Side-chain replacements in a nanobody against a Nitrospirota SAF domain-containing protein

An isoleucine on a helix of the target, a SAF domain-containing protein from Nitrospirota, lay at the centre of the site, with all three CDR loops of the starting nanobody gathered around it. All structures and changes in binding were computed, and none was measured.

Target sequence: MSRSCWLPFVLLTIMSWVPPVWGDDDQVFFAVVSAVPKDKMGIPAKVLAEGAVSDLKLIPGDTVAGNPVWRTLEVCHALRIEGAKTAEGVKVLSARVLDASMLPMALQGYAGDCLIKKALEIAPLAD

Starting nanobody: QVQLVESGGGPVEAGGSLRLSCAASGRTSSVFAMAWFRQAPGKEREFLSVLNLGGDSTSIADSVKGRFTMSRDPAKITVYLQMNGLKPEDTAVYYCAAFSGVSGSRLYLGGTKIDWGQGTQVTVSS

Here is the predicted structure of the unmutated complex.
């Protein structure tokens, strides 16, 4: 009488669970707003990226364009940005306004120059 | 509040030199620039020079370029105006100003506050 020999086939399902990698393409940028166009679709700024300051455009991502941050941007605003560098500039996923003293040193000079120019326009007229 | 104290003014002969000092105290942590202005009797206040504390760069008005030089003490919030080749036209009260970011560095409340010293008299005789 043959009895069936069954081997428990332990199927080791290797779940290739790649952990969710939040913000793999997202980077932190620091910027000083140089101008605010009426449509706010491309905000000229001094941007610190890859150890250098350059003139780039800040381009609002879908979640940012209606955001109060974006609606109330002013010239000389210091920003901390989460986003991605693109051929057109920086695509912005989030932004917060900083005090200029919280900027990296490479940008503090640019922030100071912007604010000085703005203040001098007001100071002579207020006299 | 930033308090500013100017010193170094006084009488001087034409062609002479003076060095003005301005010491800032109080809430100086948000001061990003310091500047010199002057006001002659019956005239509007005139910009002379500004120093950007963030980058140590200076800008100077064309009217005094080559004669006046602005500098700072790197150890403290003190700025100087070196004035050479003084002329009777330079007679004025010289004011120091401090430019600060206002409180409310949040998104919607940015701005600049200007604090002024009481001034120091410079009188250039012919």
């Amino acid at each position: 009488m043959s009895r069936s020999c069954w081997l428990p086939f332990v199927l080791l399902t290797i779940m290739s669970w790649v952990p969710p990698v939040w913000g793999d393409d997202d980077q932190v940028f620091f910027a000083v707003v140089s101008a605010v166009p009426k449509d706010k679709m491309g905000i000229p700024a001094k941007v610190l990226a890859e150890g250098a300051v350059s003139d780039l455009k800040l381009i609002p991502g879908d979640t940012v364009a209606g955001n109060p941050v974006w609606r109330t941007l002013e010239v000389c605003h210091a920003l901390r940005i989460e986003g991605a560098k693109t051929a057109e500039g920086v695509k912005v996923l989030s932004a917060r306004v900083l005090d200029a003293s919280m900027l990296p040193m490479a940008l503090q000079g640019y922030a100071g120059d912007c604010l000085i120019k703005k203040a001098l326009e007001i100071a002579p007229l207020a006299d | 509040q930033v308090q500013l104290v100017e010193s170094g003014g006084g009488p001087v002969e034409a062609g002479g030199s003076l060095r003005l000092s301005c010491a800032a105290s109080g809430r100086t942590s948000s001061v990003f620039a310091m500047a010199w202005f002057r006001q002659a009797p019956g005239k509007e206040r005139e910009f002379l020079s500004v120093l950007n504390l963030g980058g140590d760069s200076t800008s100077i008005a064309d009217s005094v370029k080559g004669r006046f030089t602005m500098s700072r003490d790197p150890a403290k919030i003190t700025v100087y105006l070196q004035m050479n080749g003084l002329k009777p036209e330079d007679t004025a009260v010289y004011y120091c100003a401090a430019f600060s970011g206002v409180s409310g560095s949040r998104l919607y409340l940015g701005g600049t506050k200007i604090d002024w010293g009481q001034g120091t008299q410079v009188t250039v005789s012919s």

Residues were numbered sequentially along each chain, not by an antibody scheme. The central isoleucine, target Ile116, was contacted by the binder's Phe32, Ala33, Val50, Asn52 and Phe99. Each mutant was made from, and compared with, the best design up to that point, called the incumbent. All replacements were in the binder.

(1) Arg106Tyr replaced a CDR3 residue that had no lasting contact with the target. The change was predicted to be damaging, and the starting design remained the incumbent. The mutant could not be placed reliably on the target, a result that the contacts did not explain.

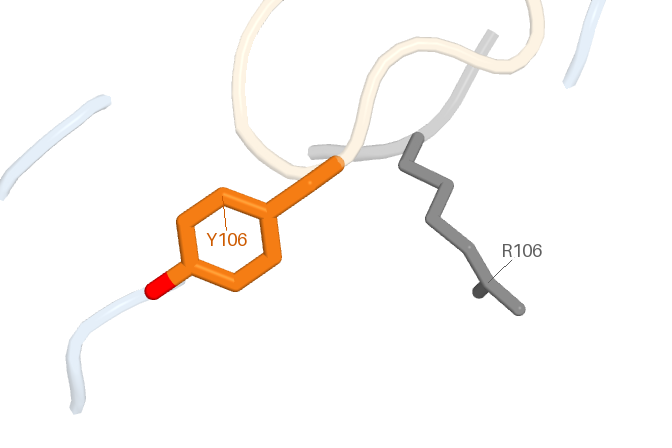
Arg106Tyr, with no target residue near enough to draw; close-ups show old side chains in gray, new ones in orange and target residues in blue. Dashes in these pictures mark polar contacts in a single prediction; the text follows the consensus of the predictions, so the two can differ.

(2) Leu107Trp enlarged a CDR3 residue that only grazed target Thr72, His77 and Val97. It was predicted to be tolerated, leaving the incumbent in place. The pose shifted, the tryptophan lay against target Asp99, Ala100 and Leu115, and binder Leu109 reached target His77. The rearrangement apparently offered no net benefit.

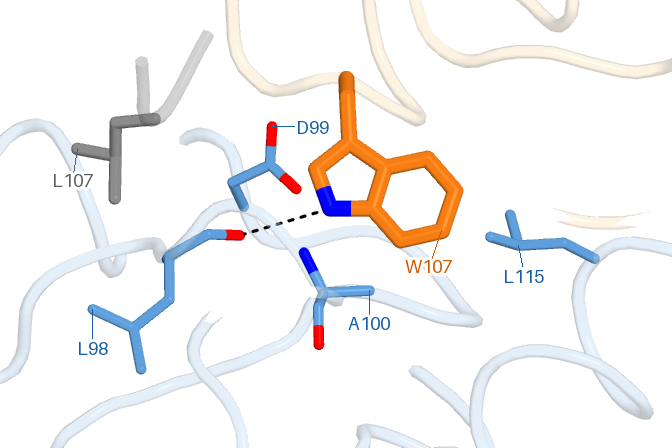
Leu107Trp with target Leu98, Asp99, Ala100 and Leu115.

(3) Ser105Leu altered a CDR3 residue in slight contact with target Val97. The modelled interface was essentially unchanged, and the replacement was not kept. The leucine found no stable partner, so its hydrophobic surface probably went unused.

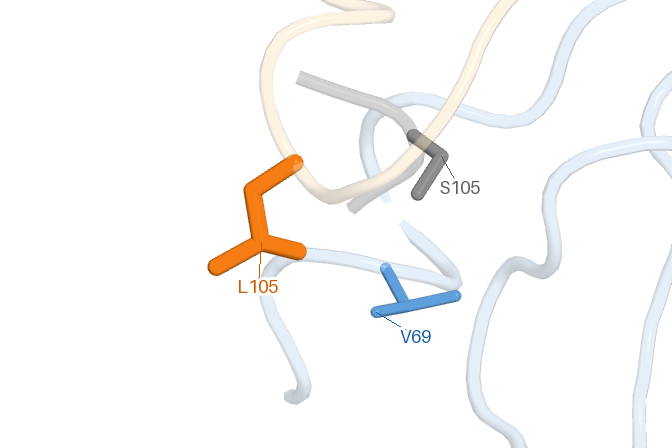
Ser105Leu with target Val69.

(4) Leu107Val shortened the side chain that brushed target Thr72, His77 and Val97. This was predicted to be tolerated, and the incumbent stood. Valine made no persistent contact, suggesting that the leucine's light contacts had contributed little.

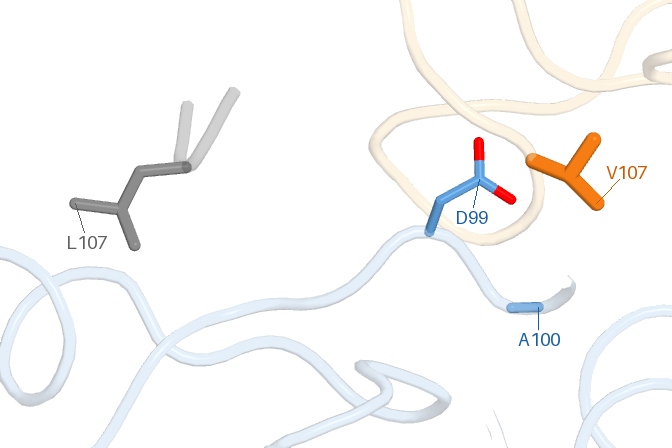
Leu107Val with target Asp99 and Ala100.

(5) Leu107Gly removed the same side chain altogether. The modelled interface improved, and this mutant became the incumbent. Glycine only skimmed target Val97, but the neighbouring binder Tyr108 now rested against that residue. Since neither tryptophan nor valine had helped, the gain may have come from glycine's backbone freedom, which could have let CDR3 settle differently.

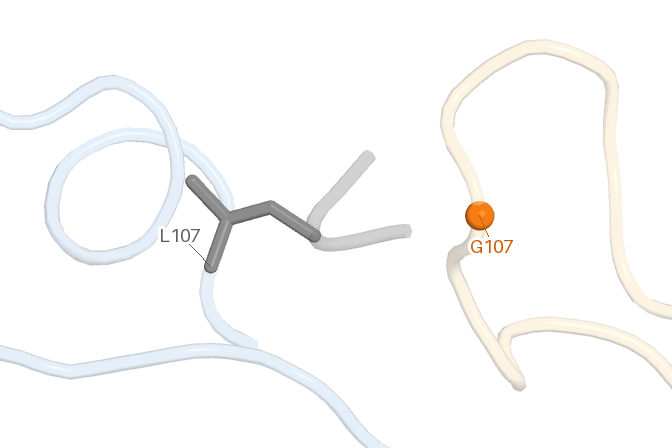
Leu107Gly, with no target residue near enough to draw.

(6) Gly54Ser added a small polar side chain in CDR2, where glycine had lightly touched target Gln108 and Gly109. It was predicted to be severely damaging and was discarded. No dependable pose emerged. A hydroxyl group may have been poorly accommodated here, but there were no contacts from which to judge.

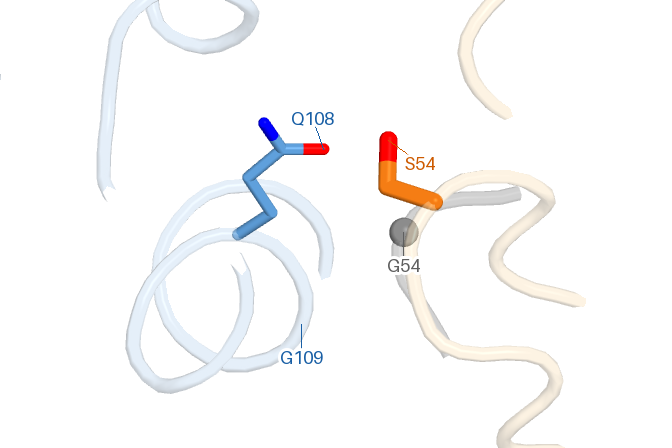
Gly54Ser with target Gln108 and Gly109.

(7) Thr112Val exchanged a hydroxyl for a methyl group on a CDR3 residue lying against target Ala119. The replacement was predicted to be advantageous and was carried forward. Valine contacted target Lys118 and Ile122 as well as Ala119, although binder Tyr108 lost its packing against target Val97. A nonpolar side chain of the same shape probably suited this aliphatic patch, which could include the stem of the lysine.

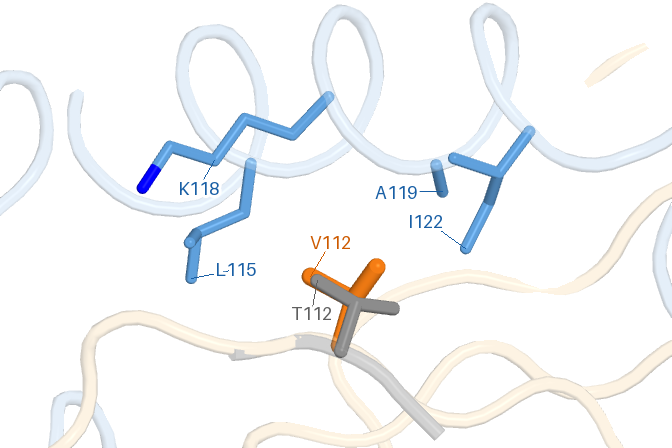
Thr112Val with target Leu115, Lys118, Ala119 and Ile122.

(8) Tyr108Trp enlarged a CDR3 residue that by then only brushed target Glu74. The modelled interface held steady, as did the incumbent. Tryptophan lay against target His77 and Val97, but these peripheral contacts seemed to add little.

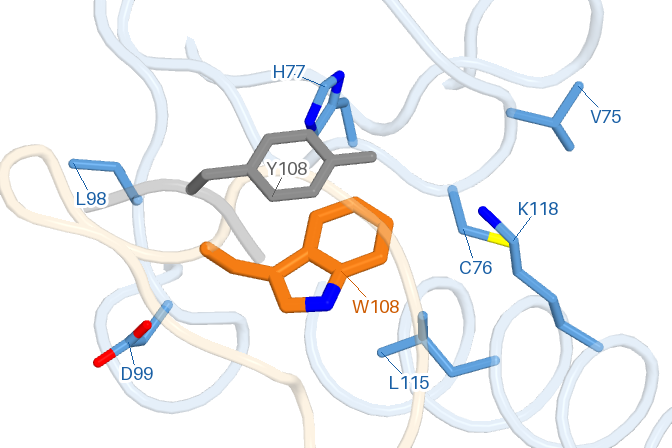
Tyr108Trp with nearby target residues including His77, Leu98 and Leu115.

(9) Tyr108Ala removed that ring from beside target Glu74. The truncation was predicted to be tolerated but was not adopted. Alanine had no steady partner, which implied that the ring was dispensable.

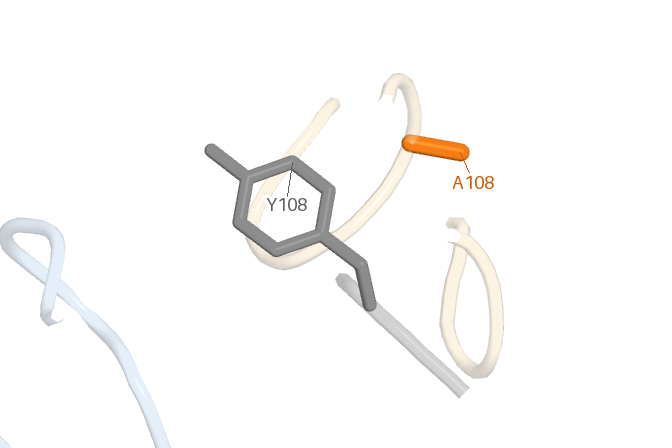
Tyr108Ala, with no target residue near enough to draw.

(10) Phe32Val in CDR1 was combined with Phe99Leu and Val112Met in CDR3. On the target, the first residue had touched Leu115 and Ile116, the second Ala119 and Leu120, and the third Lys118, Ala119 and Ile122. The modelled interface deteriorated sharply, and all three were dropped. In a shifted pose, the new valine met target Ala100 and Gly112, the leucine Ile116 and Ala119, and the methionine Leu115 and Lys118. Binder Gly101 formed a backbone hydrogen bond with target Ala100 and binder Ser103 reached target Val97 and Leu98, while binder Ile114 left target Ala123. The fit along the helix was probably disturbed, though no single replacement could be blamed.

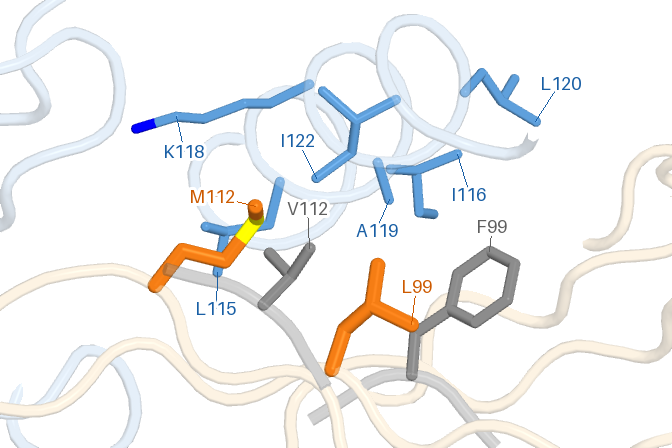
Val112Met and Phe99Leu with target Leu115, Ile116, Lys118, Ala119, Leu120 and Ile122.

(11) Asn52Val replaced a CDR2 residue that hydrogen-bonded to target Asp113 and the backbone of Gly109, and lay against target Gly112 and Ile116. The prediction was of severe damage, so asparagine was retained. The mutant had no reliable pose. Valine's side chain could form neither hydrogen bond, and their loss probably removed an anchor for CDR2.

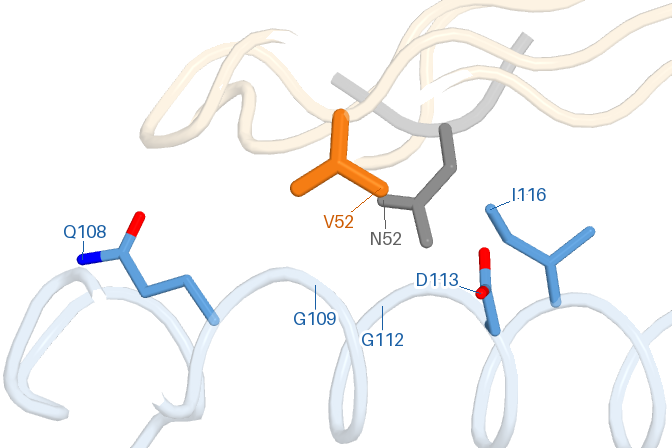
Asn52Val with target Gln108, Gly109, Gly112, Asp113 and Ile116.

(12) Gly54Phe placed an aromatic ring at the CDR2 position that grazed target Gln108 and Gly109. The modelled interface improved, giving a new incumbent. Phenylalanine nestled against target Ala100, Ser101, Gln108 and Gly112. These mostly small residues apparently left room for a ring to bury surface that serine could not have covered, so the earlier loss was unlikely to reflect a need for glycine.

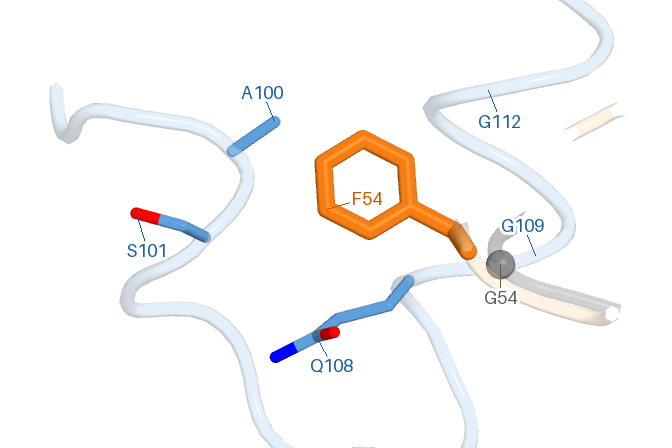
Gly54Phe with target Ala100, Ser101, Gln108, Gly109 and Gly112.

(13) Tyr108Asn replaced the CDR3 tyrosine, which in this incumbent lay against target Leu115. It was predicted to be tolerated and was not taken further. Asparagine hydrogen-bonded to the backbone of target Leu98 and Ala100 and contacted Asp99, Ala100 and Leu115. The new bonds may only have repaid the cost of taking those polar groups out of water.

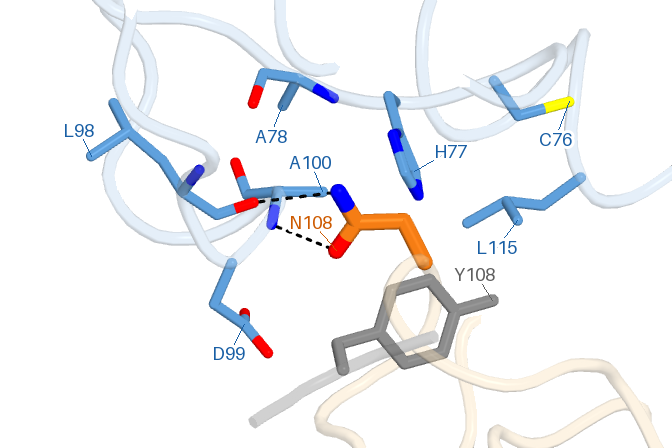
Tyr108Asn with nearby target residues including Leu98, Asp99, Ala100 and Leu115.

(14) Val50Tyr in CDR2 was combined with Tyr108Leu and Gly111Arg in CDR3. Binder Val50 had touched target Ile116 and binder Tyr108 target Leu115, while the glycine had no regular partner. The set was predicted to be damaging and was rejected. The new tyrosine kept the Ile116 contact and hydrogen-bonded to target Asp113, the leucine met target Val97, and the arginine remained unengaged. Binder Phe37 also reached target Leu120. These contacts did not account for the loss, and the three effects could not be separated.

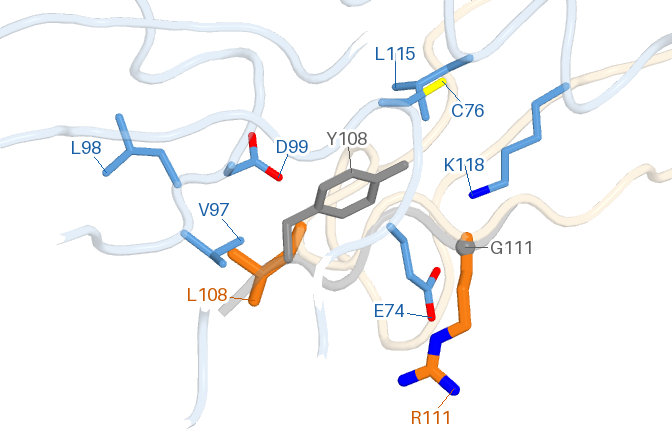
Tyr108Leu and Gly111Arg with nearby target residues including Val97, Leu115 and Lys118.

(15) Gly55Ser in CDR2 was combined with Phe99Pro and Tyr108Gly in CDR3. The glycine had made no lasting contact, the phenylalanine had touched target Ala119 and Leu120, and the tyrosine target Leu115. Together they were predicted to be advantageous, and all three entered the incumbent. Serine grazed target Gly109, proline kept only Ala119, and the new glycine brushed His77. Binder Phe32 gained target Ala119, while binder Val112 lost target Ile122. With two rings gone, a change in loop shape was a plausible cause, but no replacement could be credited individually.

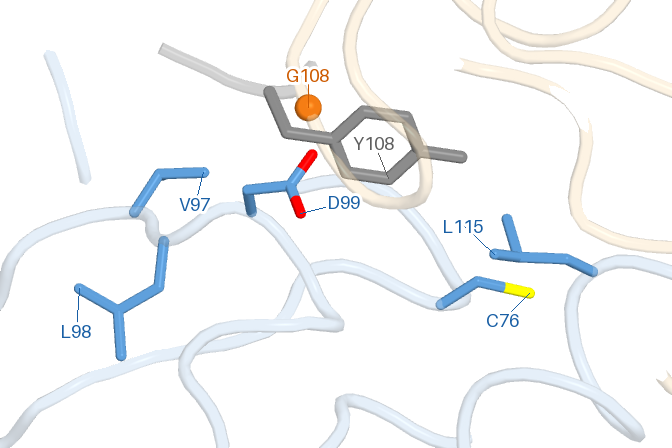
Tyr108Gly with target Cys76, Val97, Leu98, Asp99 and Leu115.

(16) Val112Trp enlarged the CDR3 residue seated against target Lys118 and Ala119. The modelled interface deteriorated, and valine was kept. Tryptophan contacted target Leu115 instead, and binder Ile114 lost target Ala119. The indole was probably too bulky for the space that valine had occupied.

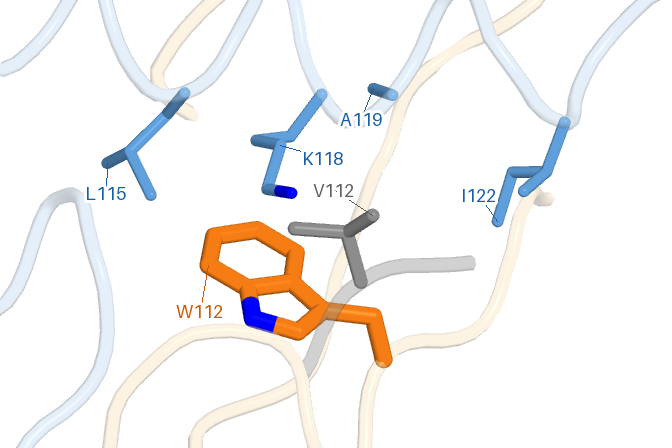
Val112Trp with target Leu115, Lys118, Ala119 and Ile122.

(17) Thr58Val changed a CDR2 residue with no sustained target contact. It was predicted to be tolerated, and the incumbent was unchanged. Valine was equally unengaged, so the exchange that had helped at binder position 112 presumably had no surface to act on here.

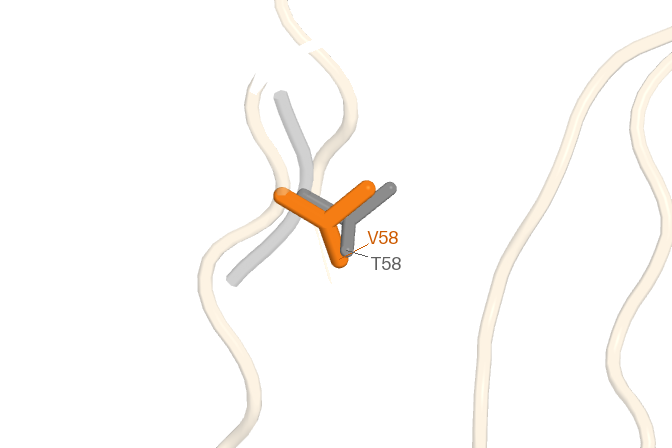
Thr58Val, with no target residue near enough to draw.

The best design overall was mutant 15, which carried Gly54Phe, Gly55Ser, Phe99Pro, Leu107Gly, Tyr108Gly and Thr112Val. It was predicted to be far better than the starting nanobody, and its interface was modelled with confidence.

Final nanobody: QVQLVESGGGPVEAGGSLRLSCAASGRTSSVFAMAWFRQAPGKEREFLSVLNLFSDSTSIADSVKGRFTMSRDPAKITVYLQMNGLKPEDTAVYYCAAPSGVSGSRGGLGGVKIDWGQGTQVTVSS

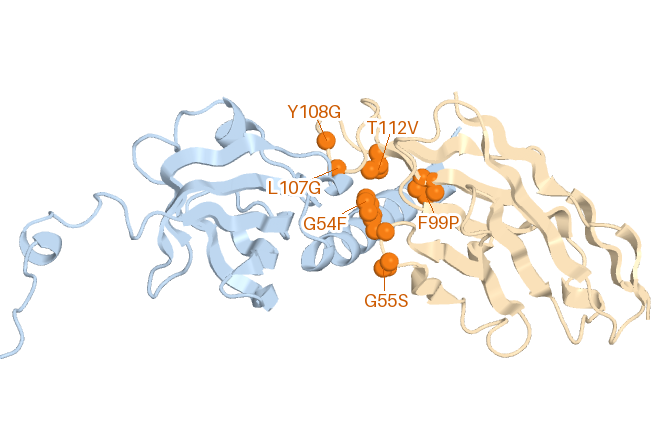
The final complex, with the target in pale blue, the binder in pale orange and side chains that differ from the start as orange spheres.

The predictions favored nonpolar coverage of the target's helical face. Binder Phe32, Ala33 and Val50 surrounded target Ile116, and framework Phe37 and Phe47 covered target Leu120. Binder Pro99, Val112 and Ile114 converged on target Ala119, with Ile114 extending to Ile122 and Ala123. They also favored three specific side chains in the binder: asparagine at 52 for hydrogen bonds to target Gly109 and Asp113, an aromatic ring at 54 beside target Ala100 and Gly112, and a compact hydrophobic residue at 112. Glycine was preferred at binder position 107, whereas extra contacts from 107 or 108 brought no predicted gain. The choices to avoid in the binder were valine at 52, serine at 54, tryptophan at 112 and tyrosine in place of Arg106, whose backbone hydrogen-bonded to target Asp99 in the final model.